The target is MORN repeat-containing protein from Cryobacterium; the sequence used may be a single domain of it.

Target sequence: MPQLNDDHRPGGEHTERYADGGIKATGHRVNGELEGYWEWFRKDGSKMRSGYFSHSVQVGEWITYNRSSEPHKTTQLKPPPATG

The binder is a nanobody, numbered sequentially along the chain shown rather than by an antibody scheme.

Starting design: DVQLVESGGGLVQPGGSLRLSCAASGRTFGIFYMGWFRQAPGKEREFVVAIDIFGNTYDAVSLEGRFTISRDNAKNTVYLQINSLRPEDTAVYYCASAFNIDSDTVRYSDEWEYWGQGTLVTVSS

The structures are computed models, and every effect on binding is likewise a calculated judgement, drawn from how a structure prediction model rated the interface; nothing here was measured.

## Trial 1: G30Q

The mutation G30Q, in CDR1 of the binder, was made on the starting design, and predicted affinity decreased. G30 had no lasting contact with the target, and the model could not place the Q30 side chain reliably. A plausible reason is that a long, flexible side chain was added without a dependable partner to repay it. The starting design therefore remained the working design.

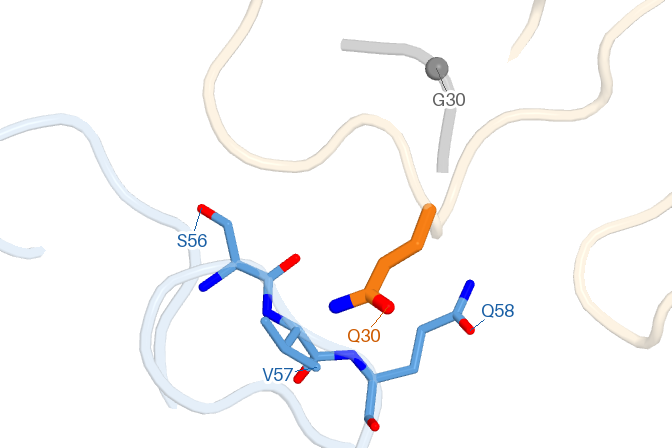
Close-up of G30Q, with the old side chain in gray, the new one in orange and target residues S56, V57 and Q58 in blue. These views use one predicted model apiece and draw its polar contacts as dashes; only those that persist from model to model count as bonds in the text.

## Trial 2: F32T

F32T, also in CDR1, was expected to reduce affinity relative to the starting design. F32 made no steady contact with the target in that model, and T32 could not be positioned with confidence. The mutation replaced a large aromatic side chain with a small, partly polar one, so lost hydrophobic bulk may have mattered, although the contacts themselves do not show how. The working design was unchanged.

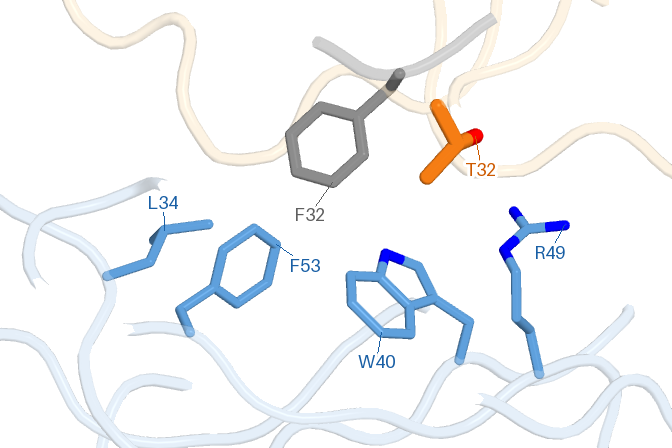
Close-up of F32T near target residues L34, W40, R49 and F53.

## Trial 3: F99L

With F99L, in CDR3, predicted affinity increased, and the mutation was carried forward. In the starting design, the backbone of F99 hydrogen-bonded to the target's W40 and R49. L99 kept the backbone bond to R49 but lost the one to W40, while its side chain now lay against K24 and W40. Elsewhere, the binder's Y33 lost its contact with R49. The gain probably reflects the smaller aliphatic side chain fitting well against W40 and the carbon chain of K24.

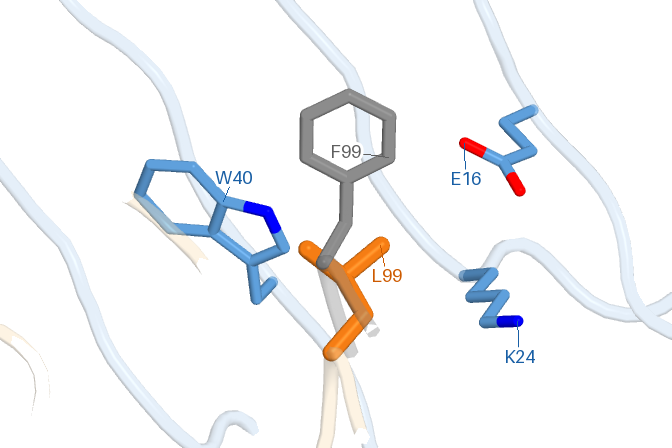
Close-up of F99L near target residues E16, K24 and W40.

## Trial 4: F29D, G30Q and Y108D

Three mutations were added together to the F99L design: F29D and G30Q in CDR1, and Y108D in CDR3. The modelled interaction became stronger, and all three joined the working design. F29 had lacked a steady target contact, whereas D29 formed a salt bridge with the target's R29. At position 30, a backbone hydrogen bond to Q58 gave way to a side-chain hydrogen bond from Q30 to K24. Position 108 had no steady contact before or after.

Around them, F32 came to rest on R49 and I53 on Q58, while I31 lost its contact with F53. The binder's R27 also came near the target's R29, an unfavorable pairing of like charges. Opposite charges at position 29 offer a likely reason for the improvement, but the three mutations were not separated, so none can be credited alone.

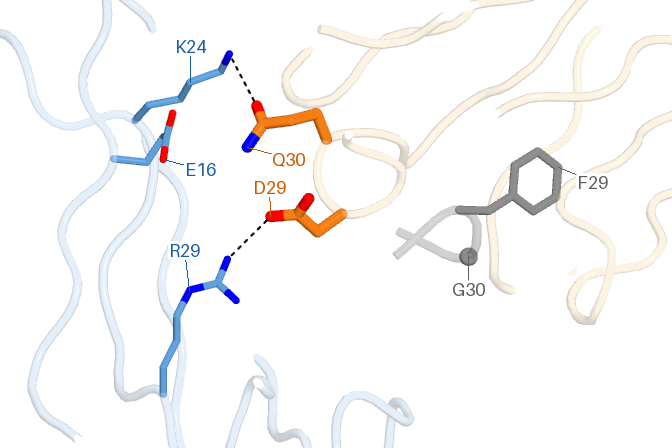
Close-up of G30Q and F29D near target residues E16, K24 and R29.

## Trial 5: N100S

N100S, in CDR3, was predicted to weaken binding severely. The side chain of N100 had hydrogen-bonded to Y18 and R49 and to the backbone of K24 and F41, besides resting on M48. S100 merely grazed Y18, K24 and M48. Serine is shorter and lacks the amide group, which probably left it unable to replace this network. Q30 and L99 also lost their contacts with K24, although D29 gained one with L34. N100 was retained in the working design.

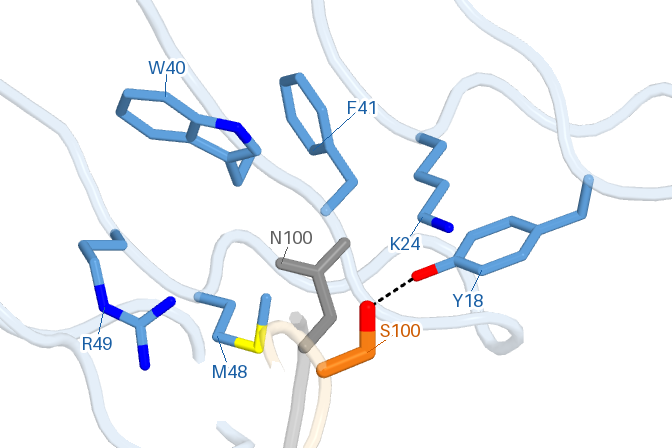
Close-up of N100S near target residues Y18, K24, W40, F41, M48 and R49.

## Trial 6: I53E

I53E, in CDR2, is expected to enhance affinity over the working design, and it was kept. I53 had lain against the target's Q58, a hydrophobic side chain beside a polar one. E53 instead formed a hydrogen bond with Q58. The likely benefit is a better match in polarity. The working design now carried F29D, G30Q, I53E, F99L and Y108D.

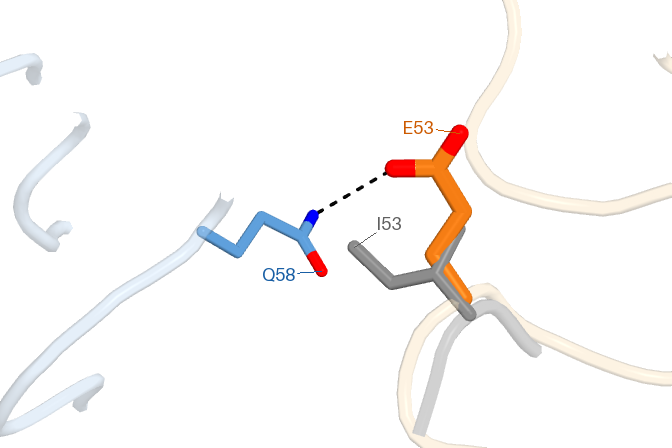
Close-up of I53E near target residue Q58.

## Trial 7: R27P, F54L and D102E

This trial combined R27P in CDR1, F54L in CDR2 and D102E in CDR3. Together they lowered predicted affinity, and none was adopted. R27 had formed a salt bridge with the target's E16, though close to the like-charged R29; P27 had no steady contact. F54 had covered W62, T75 and L77, and L54 no longer reached L77. D102 had bridged both R42 and R67, whereas E102 kept only the salt bridge with R42 while still touching both arginines. F32 gained a contact with W62. Lost charge pairing and lost aromatic surface could each have contributed, but the trial cannot apportion the harm.

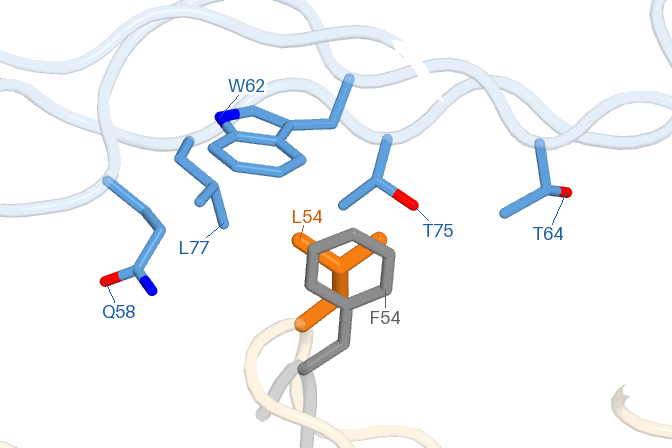
Close-up of F54L near target residues Q58, W62, T64, T75 and L77.

## Trial 8: R27L, D29G and F32Y

Three CDR1 mutations, R27L, D29G and F32Y, were tested together on the working design. The modelled interaction became much weaker, and all were set aside. L27 lost the salt bridge with E16, and G29 lost the one with the target's R29, leaving only a slight touch on L77. Y32 no longer contacted R49. Two charged side chains had been replaced by uncharged ones, a likely handicap beside charged partners. The binder also adopted a different pose, however, so the effect cannot be assigned to any single position.

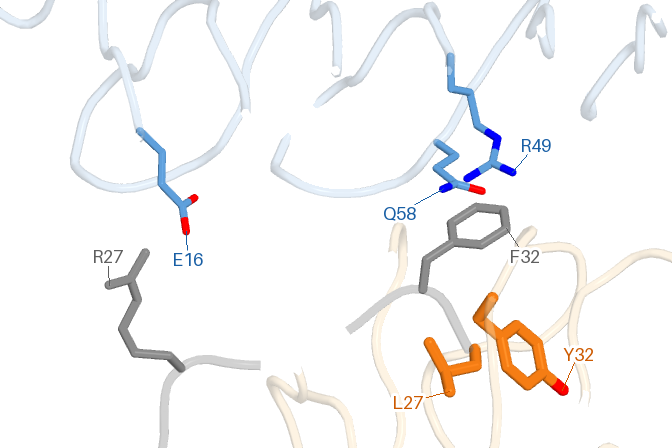
Close-up of F32Y and R27L near target residues E16, R49 and Q58.

## Trial 9: I101M

For I101M, in CDR3, predicted affinity was essentially unchanged, and the working design stayed as it was. I101 only brushed against M48; M101 touched M48 and R49 just as lightly. One hydrophobic side chain had replaced another, which may explain the small effect. The model also lost the salt bridge between the binder's E113 and K24, yet the overall prediction hardly moved.

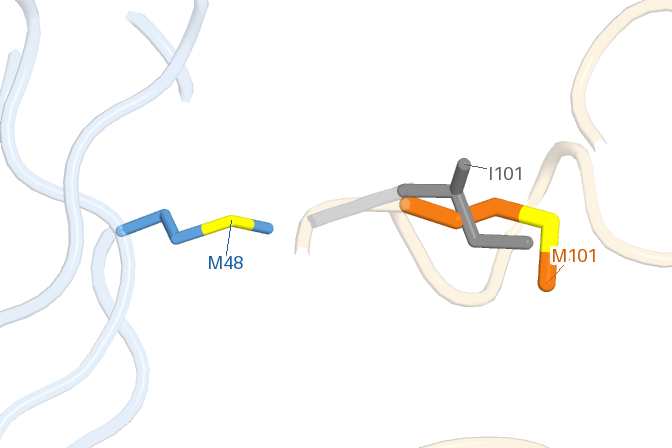
Close-up of I101M near target residue M48.

## Trial 10: E113D

E113D, near the end of CDR3, sharply reduced predicted affinity and was not carried forward. E113 had formed a salt bridge with K24 in the working design, whereas D113 made no steady contact with the target. Aspartate has the same charge but a shorter side chain, so reach is the probable problem. Trial 9 adds a caution: there, the same salt bridge disappeared without a comparable penalty, so its loss may not be the whole explanation.

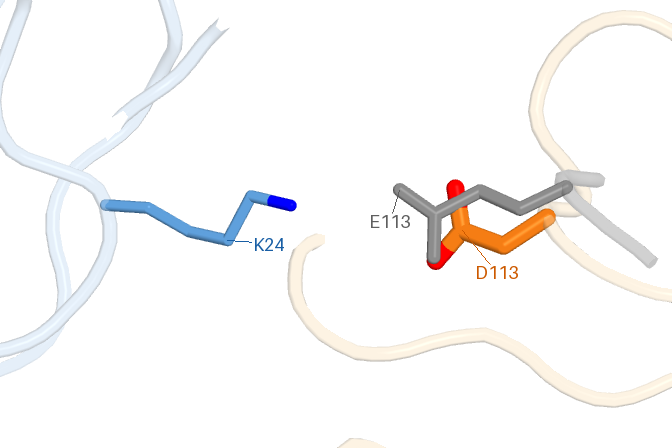
Close-up of E113D near target residue K24.

## Trial 11: F32L

F32L returned to CDR1, and a large drop in affinity was predicted. In the working design, F32 rested on R49, a contact absent from the starting model. The position of L32 could not be modelled with confidence. Leucine is hydrophobic but smaller and not aromatic, so the loss of the broad, flat ring is a reasonable explanation. F32 therefore stayed.

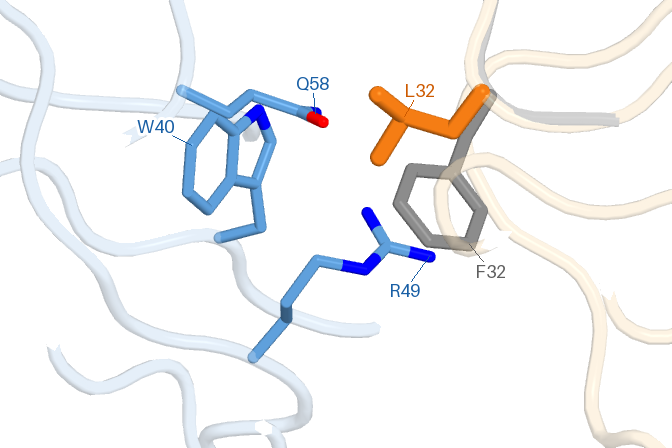
Close-up of F32L near target residues W40, R49 and Q58.

## Trial 12: I101Q

I101Q was expected to reduce affinity, leaving the working design in place. I101 had touched M48 only lightly, and Q101 made similarly faint contacts with M48 and R49. These were the same contacts seen for M101, so they do not explain the different result. Glutamine's polarity, poorly suited to a place beside methionine, is one possible cause.

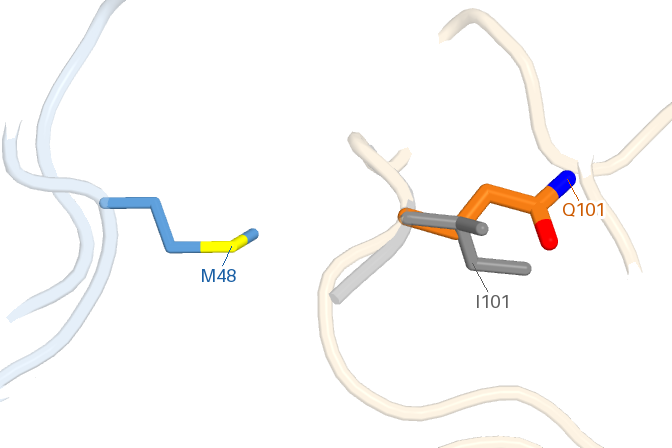
Close-up of I101Q near target residue M48.

## Trial 13: D29E

The CDR1 mutation D29E gave a lower predicted affinity than the working design and was not retained. Both D29 and E29 formed a salt bridge with the target's R29, so the listed contact cannot account for the loss. Glutamate carries the same charge on a longer side chain; the extra length may have fitted less well, but that remains a guess.

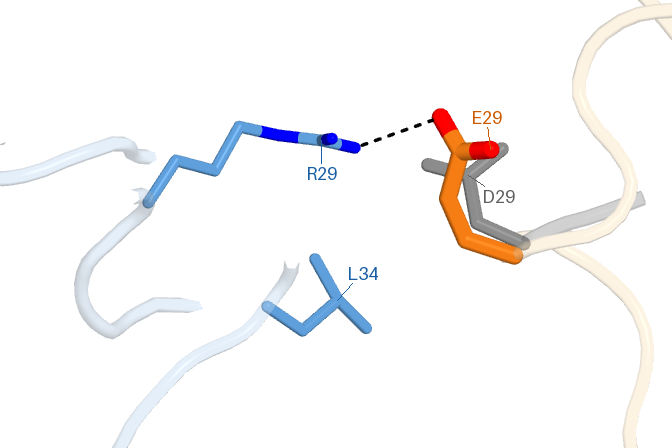
Close-up of D29E near target residues R29 and L34.

## Trial 14: R27L, N56S and N100M

R27L in CDR1, N56S in CDR2 and N100M in CDR3 were introduced together. Predicted affinity decreased greatly, and the working design was kept. L27 lost the salt bridge with E16, and S56 lost a faint contact with K73. M100 lay against W40 and R49 but had none of N100's hydrogen bonds to Y18, R49 and the backbone of K24 and F41.

The pose shifted as well. D29 lost its salt bridge with the target's R29, Q30 its hydrogen bond to K24, and F32 its contact with R49, although F32 now met F53 and Q58 and D102 rested on R42. Methionine cannot replace asparagine's side-chain hydrogen bonds, a likely part of the loss, but the separate contributions remain unknown.

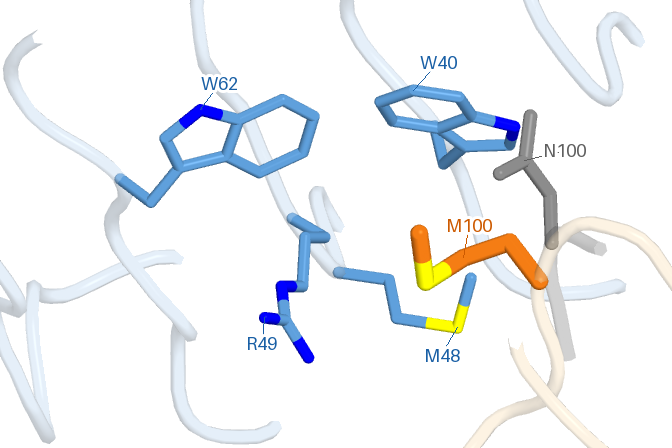
Close-up of N100M near target residues W40, M48, R49 and W62.

## Trial 15: D102T

D102T, in CDR3, was predicted to be strongly detrimental, so D102 remained. This aspartate had formed salt bridges with R42 and R67 on the target and also rested against R67. The model gave no dependable placement for T102. Threonine is uncharged and cannot form either salt bridge, which is the most likely reason for the large loss.

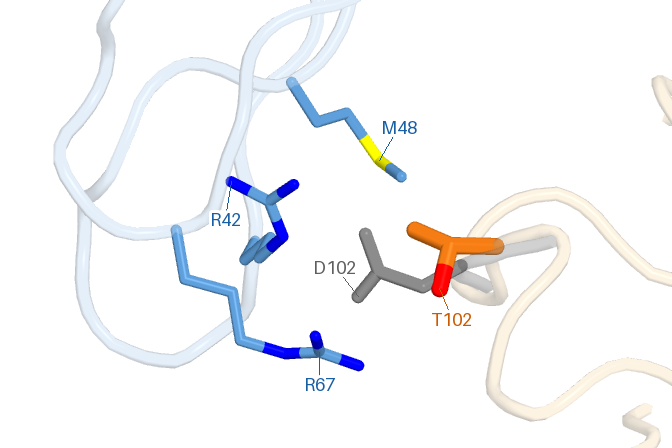
Close-up of D102T near target residues R42, M48 and R67.

## Trial 16: N56L

N56L, in CDR2, made the modelled interaction far weaker, and the working design did not change. N56 had only skimmed K73, and L56 had no steady contact with the target. Leucine is a poorer match than asparagine for a charged lysine, but the original contact was so slight that its loss does not convincingly explain an effect of this size.

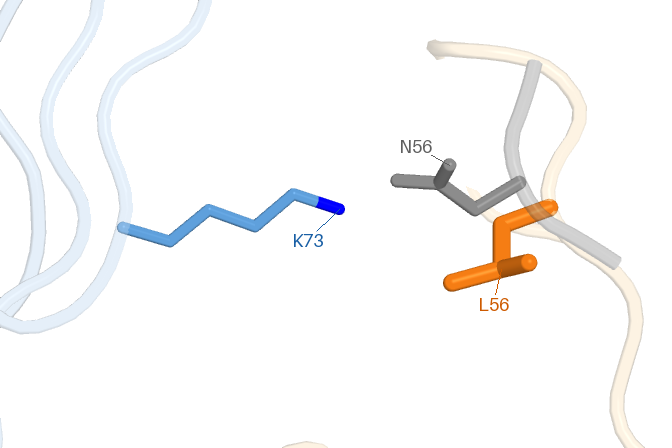
Close-up of N56L near target residue K73.

## Trial 17: Q30G, E53I and N56D

Q30G in CDR1 was combined with E53I and N56D in CDR2; the first two restored starting residues. The combination was expected to lower affinity, and the working design was left alone. G30 lost the hydrogen bond to K24, while I53 exchanged its hydrogen bond to Q58 for contacts with Q58 and W62. D56 gained a salt bridge with K73. D29 also met L34, and F32 met W40 and W62. The lost polar contacts may have outweighed these gains, but the effect of N56D alone cannot be read from this trial.

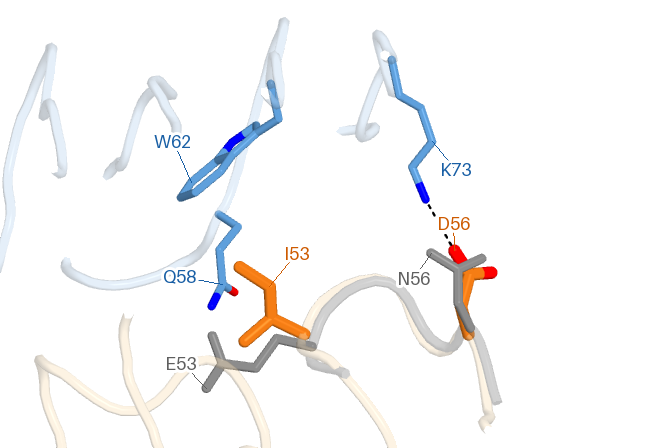
Close-up of E53I and N56D near target residues Q58, W62 and K73.

## Trial 18: F54H

F54H, in CDR2, caused a large fall in predicted affinity and was not adopted. F54 had lain over W62, T75 and L77, whereas H54 had no reliably modelled position. Histidine is also aromatic, but it is smaller and more polar than phenylalanine, so it probably suits this largely hydrophobic patch less well.

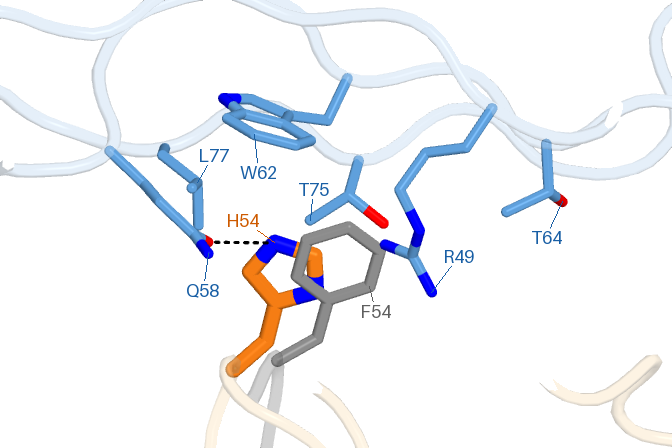
Close-up of F54H near target residues R49, Q58, W62, T64, T75 and L77.

## What this target wants from a binder

The best design overall was the one reached in trial 6, carrying F29D, G30Q, I53E, F99L and Y108D. Its predicted affinity was far higher than that of the starting design, although confidence in its modelled interface was only moderate.

Final design: DVQLVESGGGLVQPGGSLRLSCAASGRTDQIFYMGWFRQAPGKEREFVVAIDEFGNTYDAVSLEGRFTISRDNAKNTVYLQINSLRPEDTAVYYCASALNIDSDTVRDSDEWEYWGQGTLVTVSS

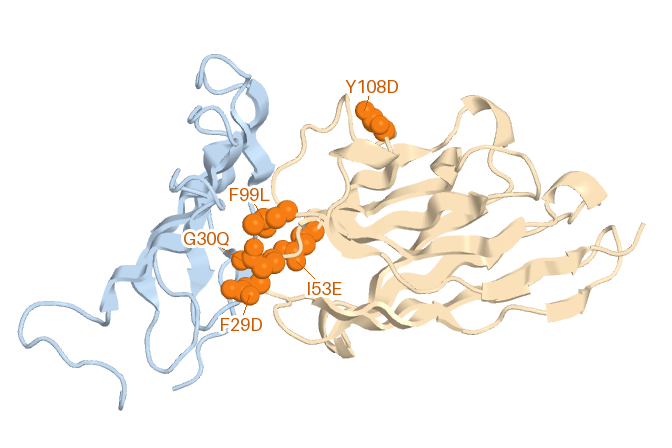
The whole final complex, with the target in pale blue, the binder in pale orange and the side chains that differ from the start as orange spheres.

The target presents a strongly basic surface, and the predictions favor acidic side chains of the right length against it. D102, facing R42 and R67, should keep its charge; threonine was far worse there, and glutamate appeared only in a losing combination. E113 suits K24, and shortening it to aspartate was heavily penalized. At position 29, aspartate was preferred to glutamate opposite the target's R29, though its original gain came alongside two other mutations. D104 also formed a salt bridge with R67 but was never varied.

Position 100 favors asparagine, whose side chain hydrogen-bonds to Y18, R49 and the backbone of K24 and F41. Serine was a poor substitute, and methionine failed as part of a combination. At position 53, glutamate was favored over isoleucine beside Q58. Q30 is less certain: it lowered predicted affinity alone in the starting design but belonged to a successful combination later.

Hydrophobic contacts need particular shapes. The predictions favor phenylalanine at position 54 over W62, T75 and L77, and at position 32 near R49, where threonine and leucine both did worse. Leucine was better than phenylalanine at position 99, against K24 and W40. Position 101 tolerated methionine but not glutamine.

The main things to avoid are removing the acids that face arginine or lysine, trimming N100, and replacing F32 or F54 with smaller or more polar side chains. Leucine at position 56 is also best avoided, although the contacts do not explain why. R27 remains unresolved: it pairs with E16 but sits near the target's R29, and it was changed only alongside other residues.